The target is a putative transcriptional regulator from Bacteroides.

Target sequence: MLTTTVHRHWYAVYVRHNTEFRVESWLREQGIEIYLPVQDVYREHAGKRIKVTKPVISGMLFVCLSRPELTIVEHAPNVHHFFSKRGTNAPLIIPDQQMADFRFMVDLSDTSILMVNEPIAPGTMVTVAKGSMQGIRGEMVKYESKYYIAVRLQELGCALVSVPVSYVRRG

Starting nanobody, numbered sequentially along the chain: QVQLVESGGGLVQPGGSLRLSCAASRSISVFAIMGWYRQAPGKERESVASHYSYGRTKYADSVKGRFTISRDNAKNTVYLQMNSLKPEDTAVYYCTTRLGRRDPPSWGQGTQVTVSS

The predicted pose of the binder on its target:
């Protein structure tokens, strides 16, 4: 008896600016597993603080696809193209562990996540040991003279969050 | 649409154990957050345990060390092992799942757990 396994991978896709939620809805209707990372930010408008939910990465969302499903996404309304592996036309595959760490960081962060697409030197692996962000795991890195916990997303870049150093432990 | 069905509730003496199961009607993404909530008579529904992808878990302080959440992706099932049960654990226990913060959660109908002599 033959068993067939369909391999699915996470990819990053560029979409038209300000259509991220619309594309998310359209892809979900097609039965495609999608992740649009968002955070709440507060703006002052006419003396009032207003909560606005916005994409962590403007113009980008993540999809978990088999090879044949790539065509569905490529032809979706408001979709531009996949983020490509460096030096190729092939879509960049983001390892499941990186996606899991990133999603966990987004879900638990109570401060803004900074996306950085320039190289960041590797840091020591740490875990947030206390506070509301307990369990966030990543590399302790230095960026613009400040320390952050970083989650890598291959060549796409790093997601950085600030956490008090006293809340963090190695491992 | 995913349907969640809890089972494994019942009547148990203080200090006893129960294992709750929650079966999903279809395959659930390994990245989905699955969890257990409970609602005791006269109280608001509260989070008990959450299972995140790749083995991360969170527990209410009142159940740490006594309850263990686990997930079997092949069976589309999440479990709650409840040990050293106390009368204050008496509640209806609800299973829930969601892909992410912006996705509406799905809820089961609940299963009653009663801890009394």
């Amino acid at each position: 008896m033959l068993t067939t396994t369909v391999h699915r991978h996470w990819y990053a896709v560029y979409v038209r600016h300000n259509t991220e939620f619309r594309v998310e809805s359209w892809l979900r209707e097609q039965g495609i597993e999608i992740y649009l990372p968002v955070q709440d930010v507060y703006r002052e408008h006419a003396g009032k603080r207003i909560k606005v939910t916005k994409p962590v990465i403007s113009g980008m969302l993540f999809v978990c696809l088999s090879r044949p499903e790539l065509t569905i996404v490529e032809h979706a309304p408001n979709v531009h193209h996949f983020f490509s592996k460096r030096g190729t036309n092939a879509p960049l595959i983001i390892p499941d562990q990186q996606m899991a760490d990133f999603r966990f960081m987004v879900d638990l962060s109570d401060t803004s996540i900074l996306m950085v697409n320039e190289p960041i030197a590797p840091g020591t692996m740490v875990t947030v040991a206390k506070g509301s962000m307990q369990g966030i795991r990543g590399e302790m890195v230095k960026y613009e003279s400040k320390y952050y916990i970083a989650v890598r997303l291959q060549e796409l870049g790093c997601a950085l969050v600030s956490v008090p150093v006293s809340y963090v432990r190695r491992g | 649409q995913v349907q969640l069905v809890e089972s494994g509730g019942g009547l148990v003496q203080p200090g006893g154990s129960l294992r709750l199961s929650c079966a999903a009607s279809r395959s659930i993404s390994v990245f989905a957050i699955m969890g257990w909530y409970r609602q005791a008579p006269g109280k608001e529904r509260e989070s008990v345990a959450s299972h995140y992808s790749y083995g991360r878990t969170k527990y209410a302080d009142s159940v740490k060390g006594r309850f263990t959440i686990s997930r079997d992706n092949a069976k589309n099932t999440v479990y709650l092992q409840m040990n050293s049960l106390k009368p204050e654990d008496t509640a209806v226990y609800y299973c829930t799942t969601r892909l992410g913060r912006r996705d509406p959660p799905s809820w089961g109908q609940g299963t009653q757990v009663t801890v009394s002599s």

All structures and binding changes described here are a computational model's predictions, not experimental observations.

## Variant 1: F31K, Y52M, R56M

In the nanobody's CDR1, Phe31 packed against target Trp10, Asp96, Met99, Ala100 and Arg103. In CDR2, Tyr52 touched target Phe104, while Arg56 touched Phe104 and formed a salt bridge with Asp101. The variant's affinity was estimated to be far lower than that of the starting design, which was retained. No reliable pose emerged, perhaps because two aromatic rings and a charge pair were removed together.

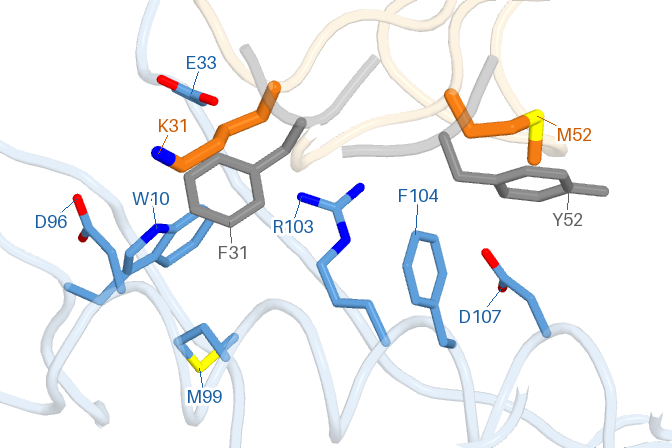
F31K and Y52M near target Trp10, Met99 and Phe104, with old side chains gray, new ones orange and target residues blue. In every panel, a dashed line is a polar contact in that particular model; some don't hold up in repeat predictions, and the text doesn't count them.

## Variant 2: S29R, F31W, R56S

Ser29 in CDR1 hydrogen-bonded to target Glu33, while Phe31 and Arg56 made the contacts just described. Binding was predicted to be about unchanged, and the mutations were not kept. In a shifted pose, Arg29 formed a salt bridge with target Glu33 and Trp31 reached target Phe104, but Ser56 found no steady partner. Gains and losses may have cancelled.

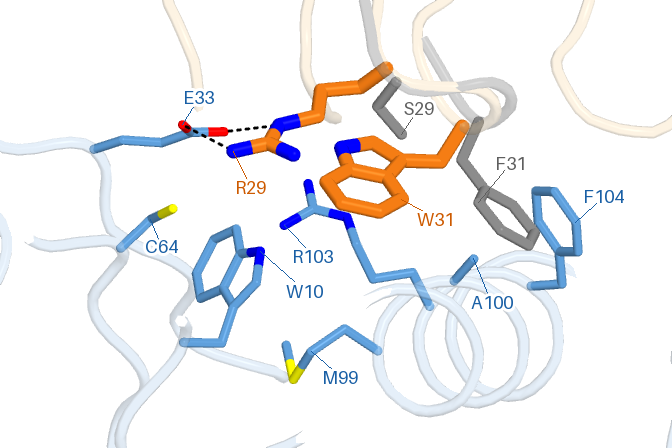
F31W and S29R near target Trp10, Glu33 and Phe104, with the old binder laid onto the new pose.

## Variant 3: Y52F

This mutation removed only the hydroxyl from Tyr52, which rested against target Phe104. In the model, it appeared to impair binding severely and was set aside. The complex could not be placed with confidence, and the original contacts did not explain so large an effect.

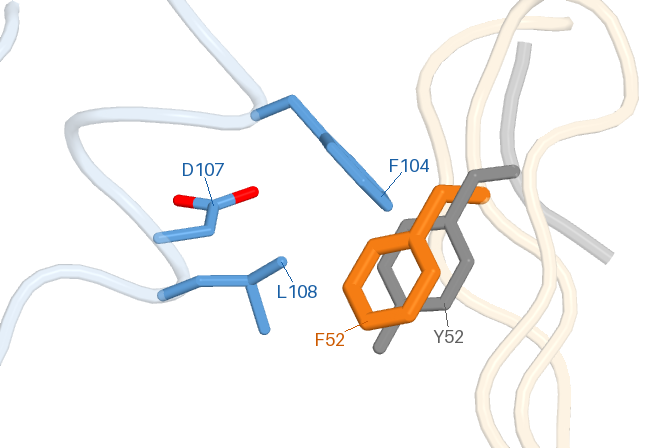
Y52F beside target Phe104, Asp107 and Leu108.

## Variant 4: S29D, Y54N, R56K

Ser29 bonded to target Glu33, and Arg56 paired with target Asp101. Tyr54 in CDR2 packed against target Asp96 and Ala100 and hydrogen-bonded to Asp96. With these mutations, the target was expected to be held much more weakly, so the starting design stayed. No dependable pose was found. Asp29 might have repelled the target's glutamate, and asparagine offers less packing surface than tyrosine.

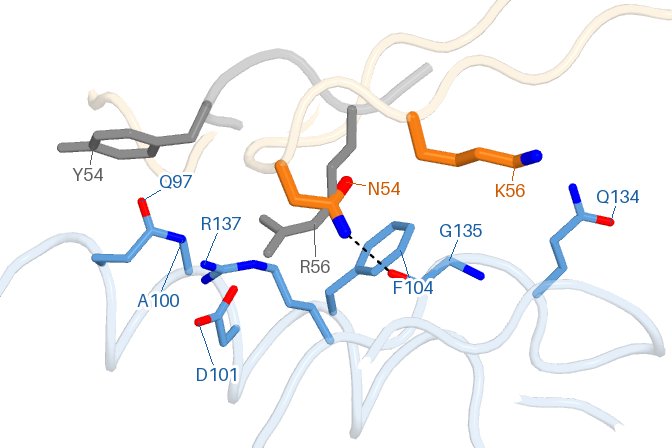
Y54N and R56K near target Ala100, Asp101 and Phe104.

## Variant 5: Y52S

Here a small polar side chain replaced the Tyr52 ring that touched target Phe104. Put simply, the binder was predicted to stick far less tightly, and the mutation was dropped. The pose was uncertain. Lost aromatic packing may have contributed, although phenylalanine had kept the ring and also fared badly.

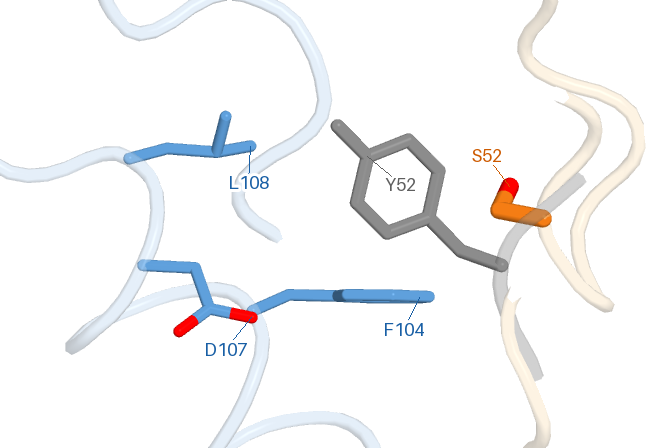
Y52S beside target Phe104, Asp107 and Leu108.

## Variant 6: R102Y

Arg102 in CDR3 packed against target Phe21 and Val38 and formed a salt bridge with Glu24. The model predicted a better binder, and this variant became the best design so far.

Tyr102 lay against target Val38, Gln39 and Asp40. Elsewhere, the binder's Ile33 and Arg101 reached target Asp107 and its Tyr52 reached Leu108, while its Asp103 lost a salt bridge with target Arg28. The flat ring probably suited the target's strand, and the added contacts seemed to outweigh the lost charge pairs.

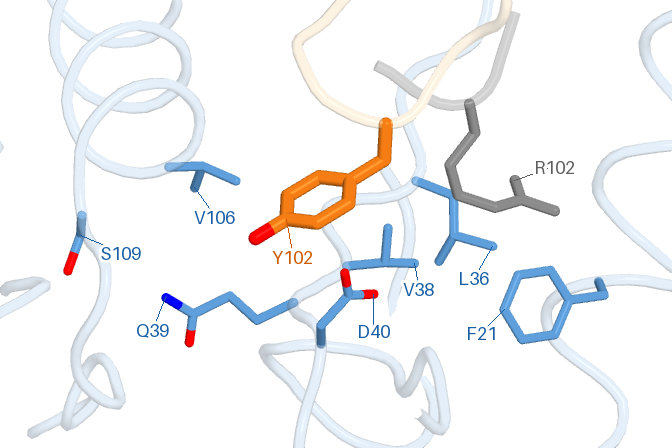
R102Y near target Phe21, Val38, Gln39 and Asp40.

## Variant 7: Y52F, L99R, R101K

Tyr52 now touched target Phe104 and Leu108, while Leu99 in CDR3 only grazed target Arg28 and Arg103. Arg101, also in CDR3, hydrogen-bonded to target Asp107 and Ser109 and formed a salt bridge with Asp110. The variant's affinity was estimated to be far higher than that of the best design so far, and all three mutations were carried forward.

Phe52 added a contact with target Asp107, and Arg99 packed against target Arg28 despite their like charges. Lys101 gave up the salt bridge but bonded to the backbone of target Val106, Asp107 and Ser109, an arrangement suited to an amino group among carbonyl oxygens. The binder's Tyr54 gained contacts with target Arg103 and Phe104, while its Phe31 lost several. No single mutation could be credited, but the earlier setback with Y52F alone suggested that its effect depended on the residues around it.

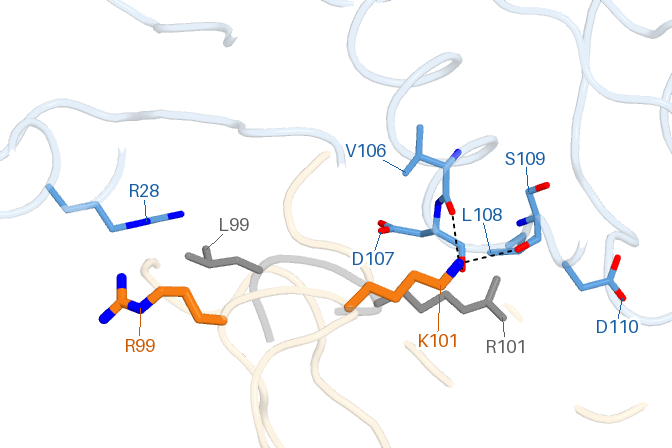
R101K and L99R near target Arg28, Val106, Asp107 and Ser109.

## Variant 8: R56I

Arg56 packed against target Ala100, Asp101 and Phe104 and retained its salt bridge with Asp101. Predicted binding was greatly weakened relative to the best design so far, and the mutation was discarded. No trustworthy pose emerged. Short, branched isoleucine probably could replace neither arginine's reach nor its charge.

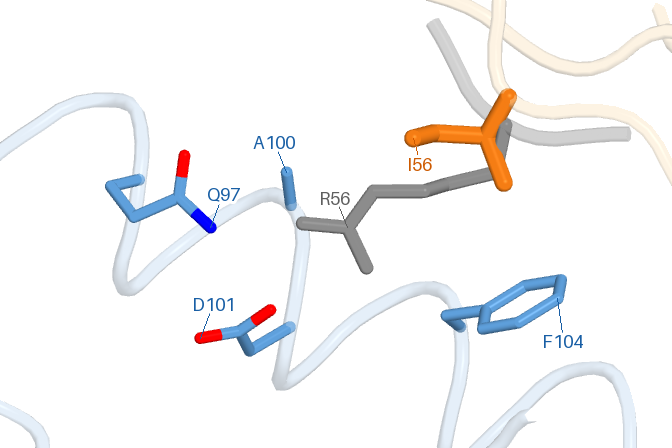
R56I near target Asp101 and Phe104, with the variant laid onto the earlier design's pose.

## Variant 9: K58L, R99D, Y102T

Lys58 in CDR2 touched target Leu108 and hydrogen-bonded to the backbone of Ser132 and Gln134. Arg99 lay against target Arg28, and Tyr102 covered target Val38, Gln39, Asp40 and Thr53, bonding to the Asp40 backbone. The modeled mutations appeared to impair binding heavily and were not kept. The pose was unresolved. Any attraction between Asp99 and target Arg28 apparently could not offset losing the lysine's bonds and the tyrosine's ring.

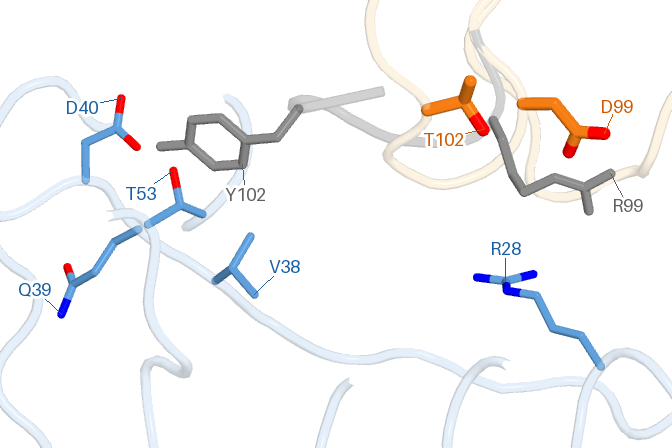
Y102T and R99D near target Arg28, Val38 and Asp40, with the variant laid onto the earlier design's pose.

## Variant 10: R56Y, R99I, Y102T

The original side chains met the target at Asp101 and Phe104 (Arg56), Arg28 (Arg99) and the strands (Tyr102). The variant was expected to hold the target much more weakly and was not adopted. Tyr56 still touched target Phe104 but made a hydrogen bond to Asp101 in place of the salt bridge. Ile99 bonded through its backbone to target Arg103, and Thr102 touched only target Val38. Thinner contacts on both helix and strand probably contributed.

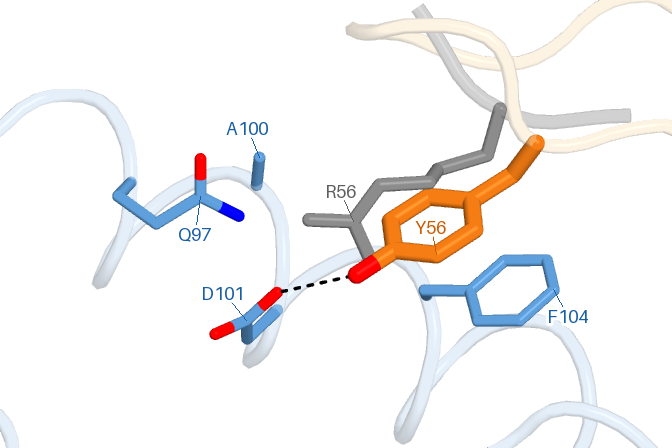
R56Y beside target Gln97, Ala100, Asp101 and Phe104.

## Variant 11: I33K, Y54L, R99D

Ile33 in CDR1 brushed target Asp107, and Arg99 touched target Arg28. Tyr54 packed against target Ala100, Arg103 and Phe104, hydrogen-bonding to Asp107 and the backbone of Arg103 and Phe104. This binder was predicted to stick far less tightly and was dropped. No convincing pose was found. The new charges looked complementary to the target, but leucine's side chain could not supply tyrosine's hydrogen bonds.

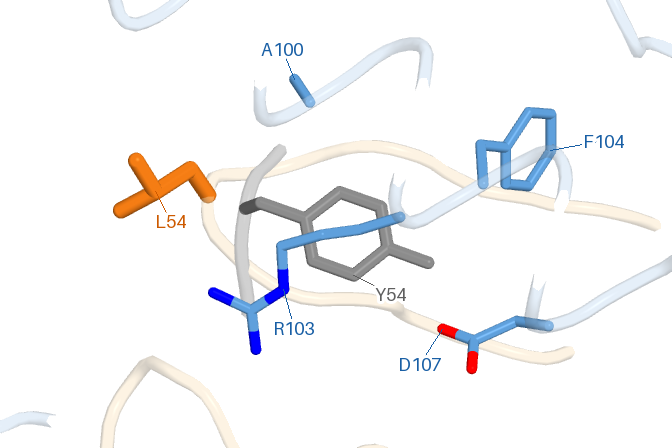
Y54L near target Arg103, Phe104 and Asp107, with the variant laid onto the earlier design's pose.

## Variant 12: T57S, K58Y, Y102D

Thr57 in CDR2 had only marginal contact with target Phe104. Lys58 bonded to the target's Ser132 and Gln134, and Tyr102 lay along its strands. The prediction was a much worse binder, so nothing was carried forward. The pose remained uncertain. Asp102 may have been repelled by target Asp40, and Tyr58 may have been unable to reproduce the lysine's bonds.

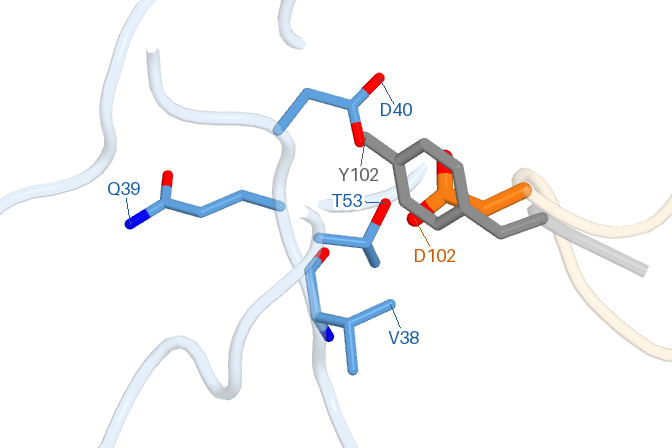
Y102D near target Val38 and Asp40, with the variant laid onto the earlier design's pose.

## Variant 13: Y54D

This mutation changed only Tyr54, which packed along the target helix and bonded to its Asp107. Affinity was estimated to be far below that of the best design so far, which stayed in place. The model gave no reliable pose. Aspartate probably removed useful packing while bringing a negative charge toward an acidic partner.

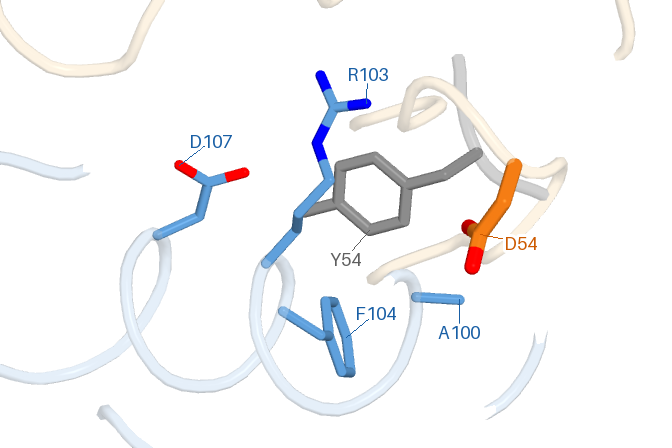
Y54D near target Phe104 and Asp107, with the variant laid onto the earlier design's pose.

## Variant 14: Y54Q, R56M, K58R

Together, Tyr54, Arg56 and Lys58 contacted the target helix from Ala100 to Leu108 and the loop at Ser132 and Gln134. Computed binding was sharply weakened, and the variant was set aside without a credible pose. Losing the ring and the salt bridge could account for this, so the conservative K58R could not be judged separately.

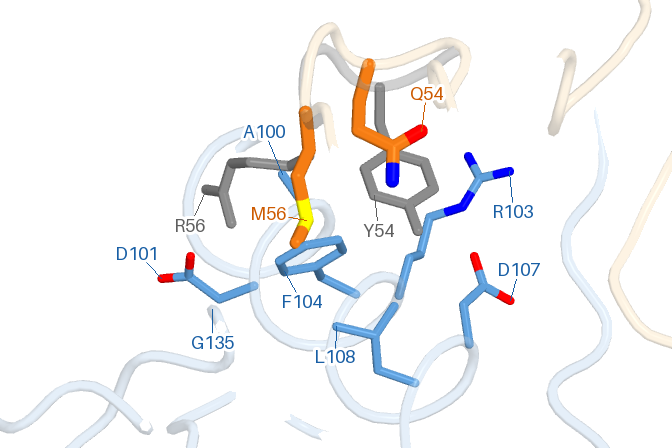
Y54Q and R56M near target Asp101, Phe104 and Asp107, with the variant laid onto the earlier design's pose.

## Variant 15: Y54H, R56P, Y102F

Tyr54 and Arg56 contacted the target helix, while Tyr102 packed on the target's strands and bonded to its Asp40 backbone. In the model, these mutations appeared to impair binding greatly, and none was kept. No firm pose emerged. Histidine is shorter than tyrosine, proline removes the charge and may distort CDR2, and phenylalanine lacks a hydroxyl, so any of them could have contributed.

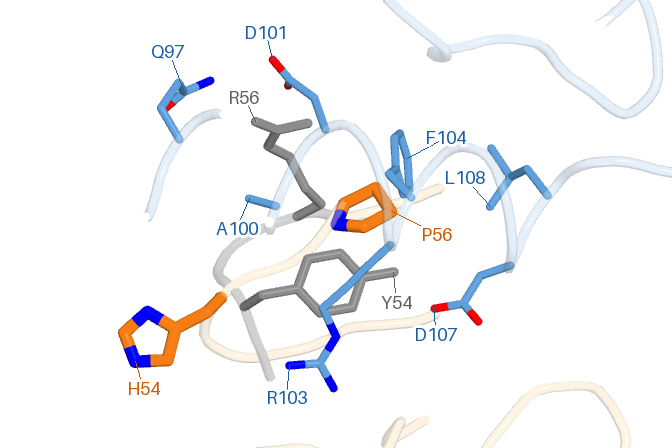
Y54H and R56P near target Asp101, Phe104 and Asp107, with the variant laid onto the earlier design's pose.

## Variant 16: F52Y, R99L, Y102R

These mutations restored three starting residues. Phe52 had touched target Phe104, Asp107 and Leu108, Arg99 had touched target Arg28, and Tyr102 had covered the target's strands. The target was expected to be held much more weakly, and the reversions were not adopted.

The pose shifted and several starting contacts returned, including the salt bridge from Arg102 to target Glu24. Tyr52 touched only target Phe104, and Tyr54 lost its contacts with target Arg103 and Phe104. R101K, the only mutation left, thus seemed insufficient to maintain the favored arrangement.

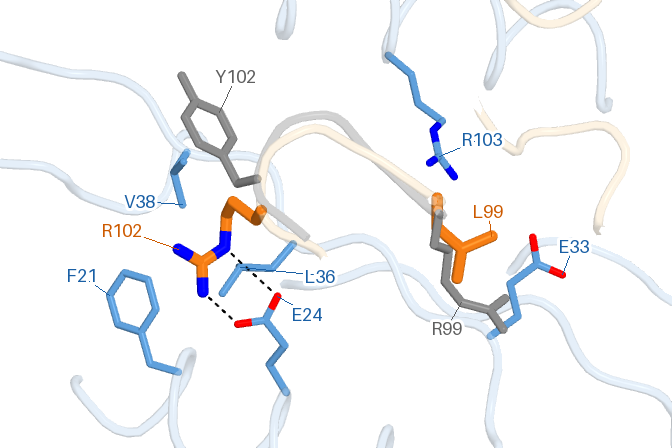
Y102R and R99L near target Phe21, Glu24 and Glu33, with the old binder laid onto the new pose.

## The final design and the target's preferences

The best design overall was variant 7, carrying Y52F, L99R, R101K and R102Y. It had a confidently modeled interface and was predicted to bind far better than the starting nanobody.

Final sequence: QVQLVESGGGLVQPGGSLRLSCAASRSISVFAIMGWYRQAPGKERESVASHFSYGRTKYADSVKGRFTISRDNAKNTVYLQMNSLKPEDTAVYYCTTRRGKYDPPSWGQGTQVTVSS

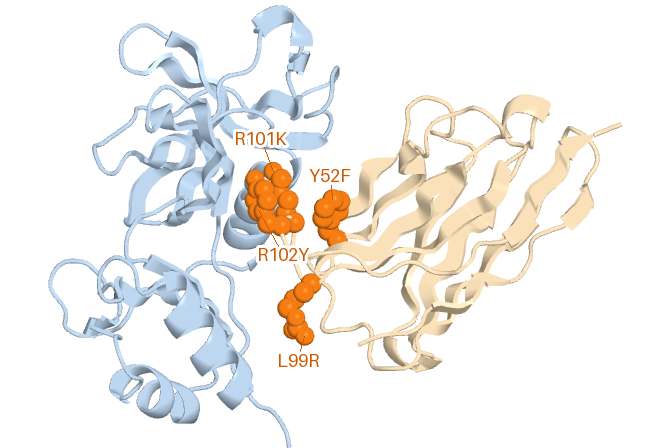
The whole final complex, with the target pale blue, the binder pale orange and side chains that differ from the start shown as orange spheres.

The predictions favored a binder that covered the target helix around Phe104 and Asp107, with support from the nearby strands and loops. On that helix, they favored binder Tyr54 for packing and hydrogen bonding, and a long, positive Arg56 opposite target Asp101. Binder Lys58 and Lys101 supplied hydrogen bonds to the target backbone, and Tyr102 provided a broad ring against target Val38 to Asp40. Phe52 and Arg99 were favored only as part of a combination that included Lys101 and Tyr102.

The predictions argued against shrinking either tyrosine, placing acidic residues at binder positions 54 or 102, or removing the charge at 56 from the final design. They also discouraged choosing residues by charge pairing alone, since the best design gave up several salt bridges and tolerated two arginines side by side.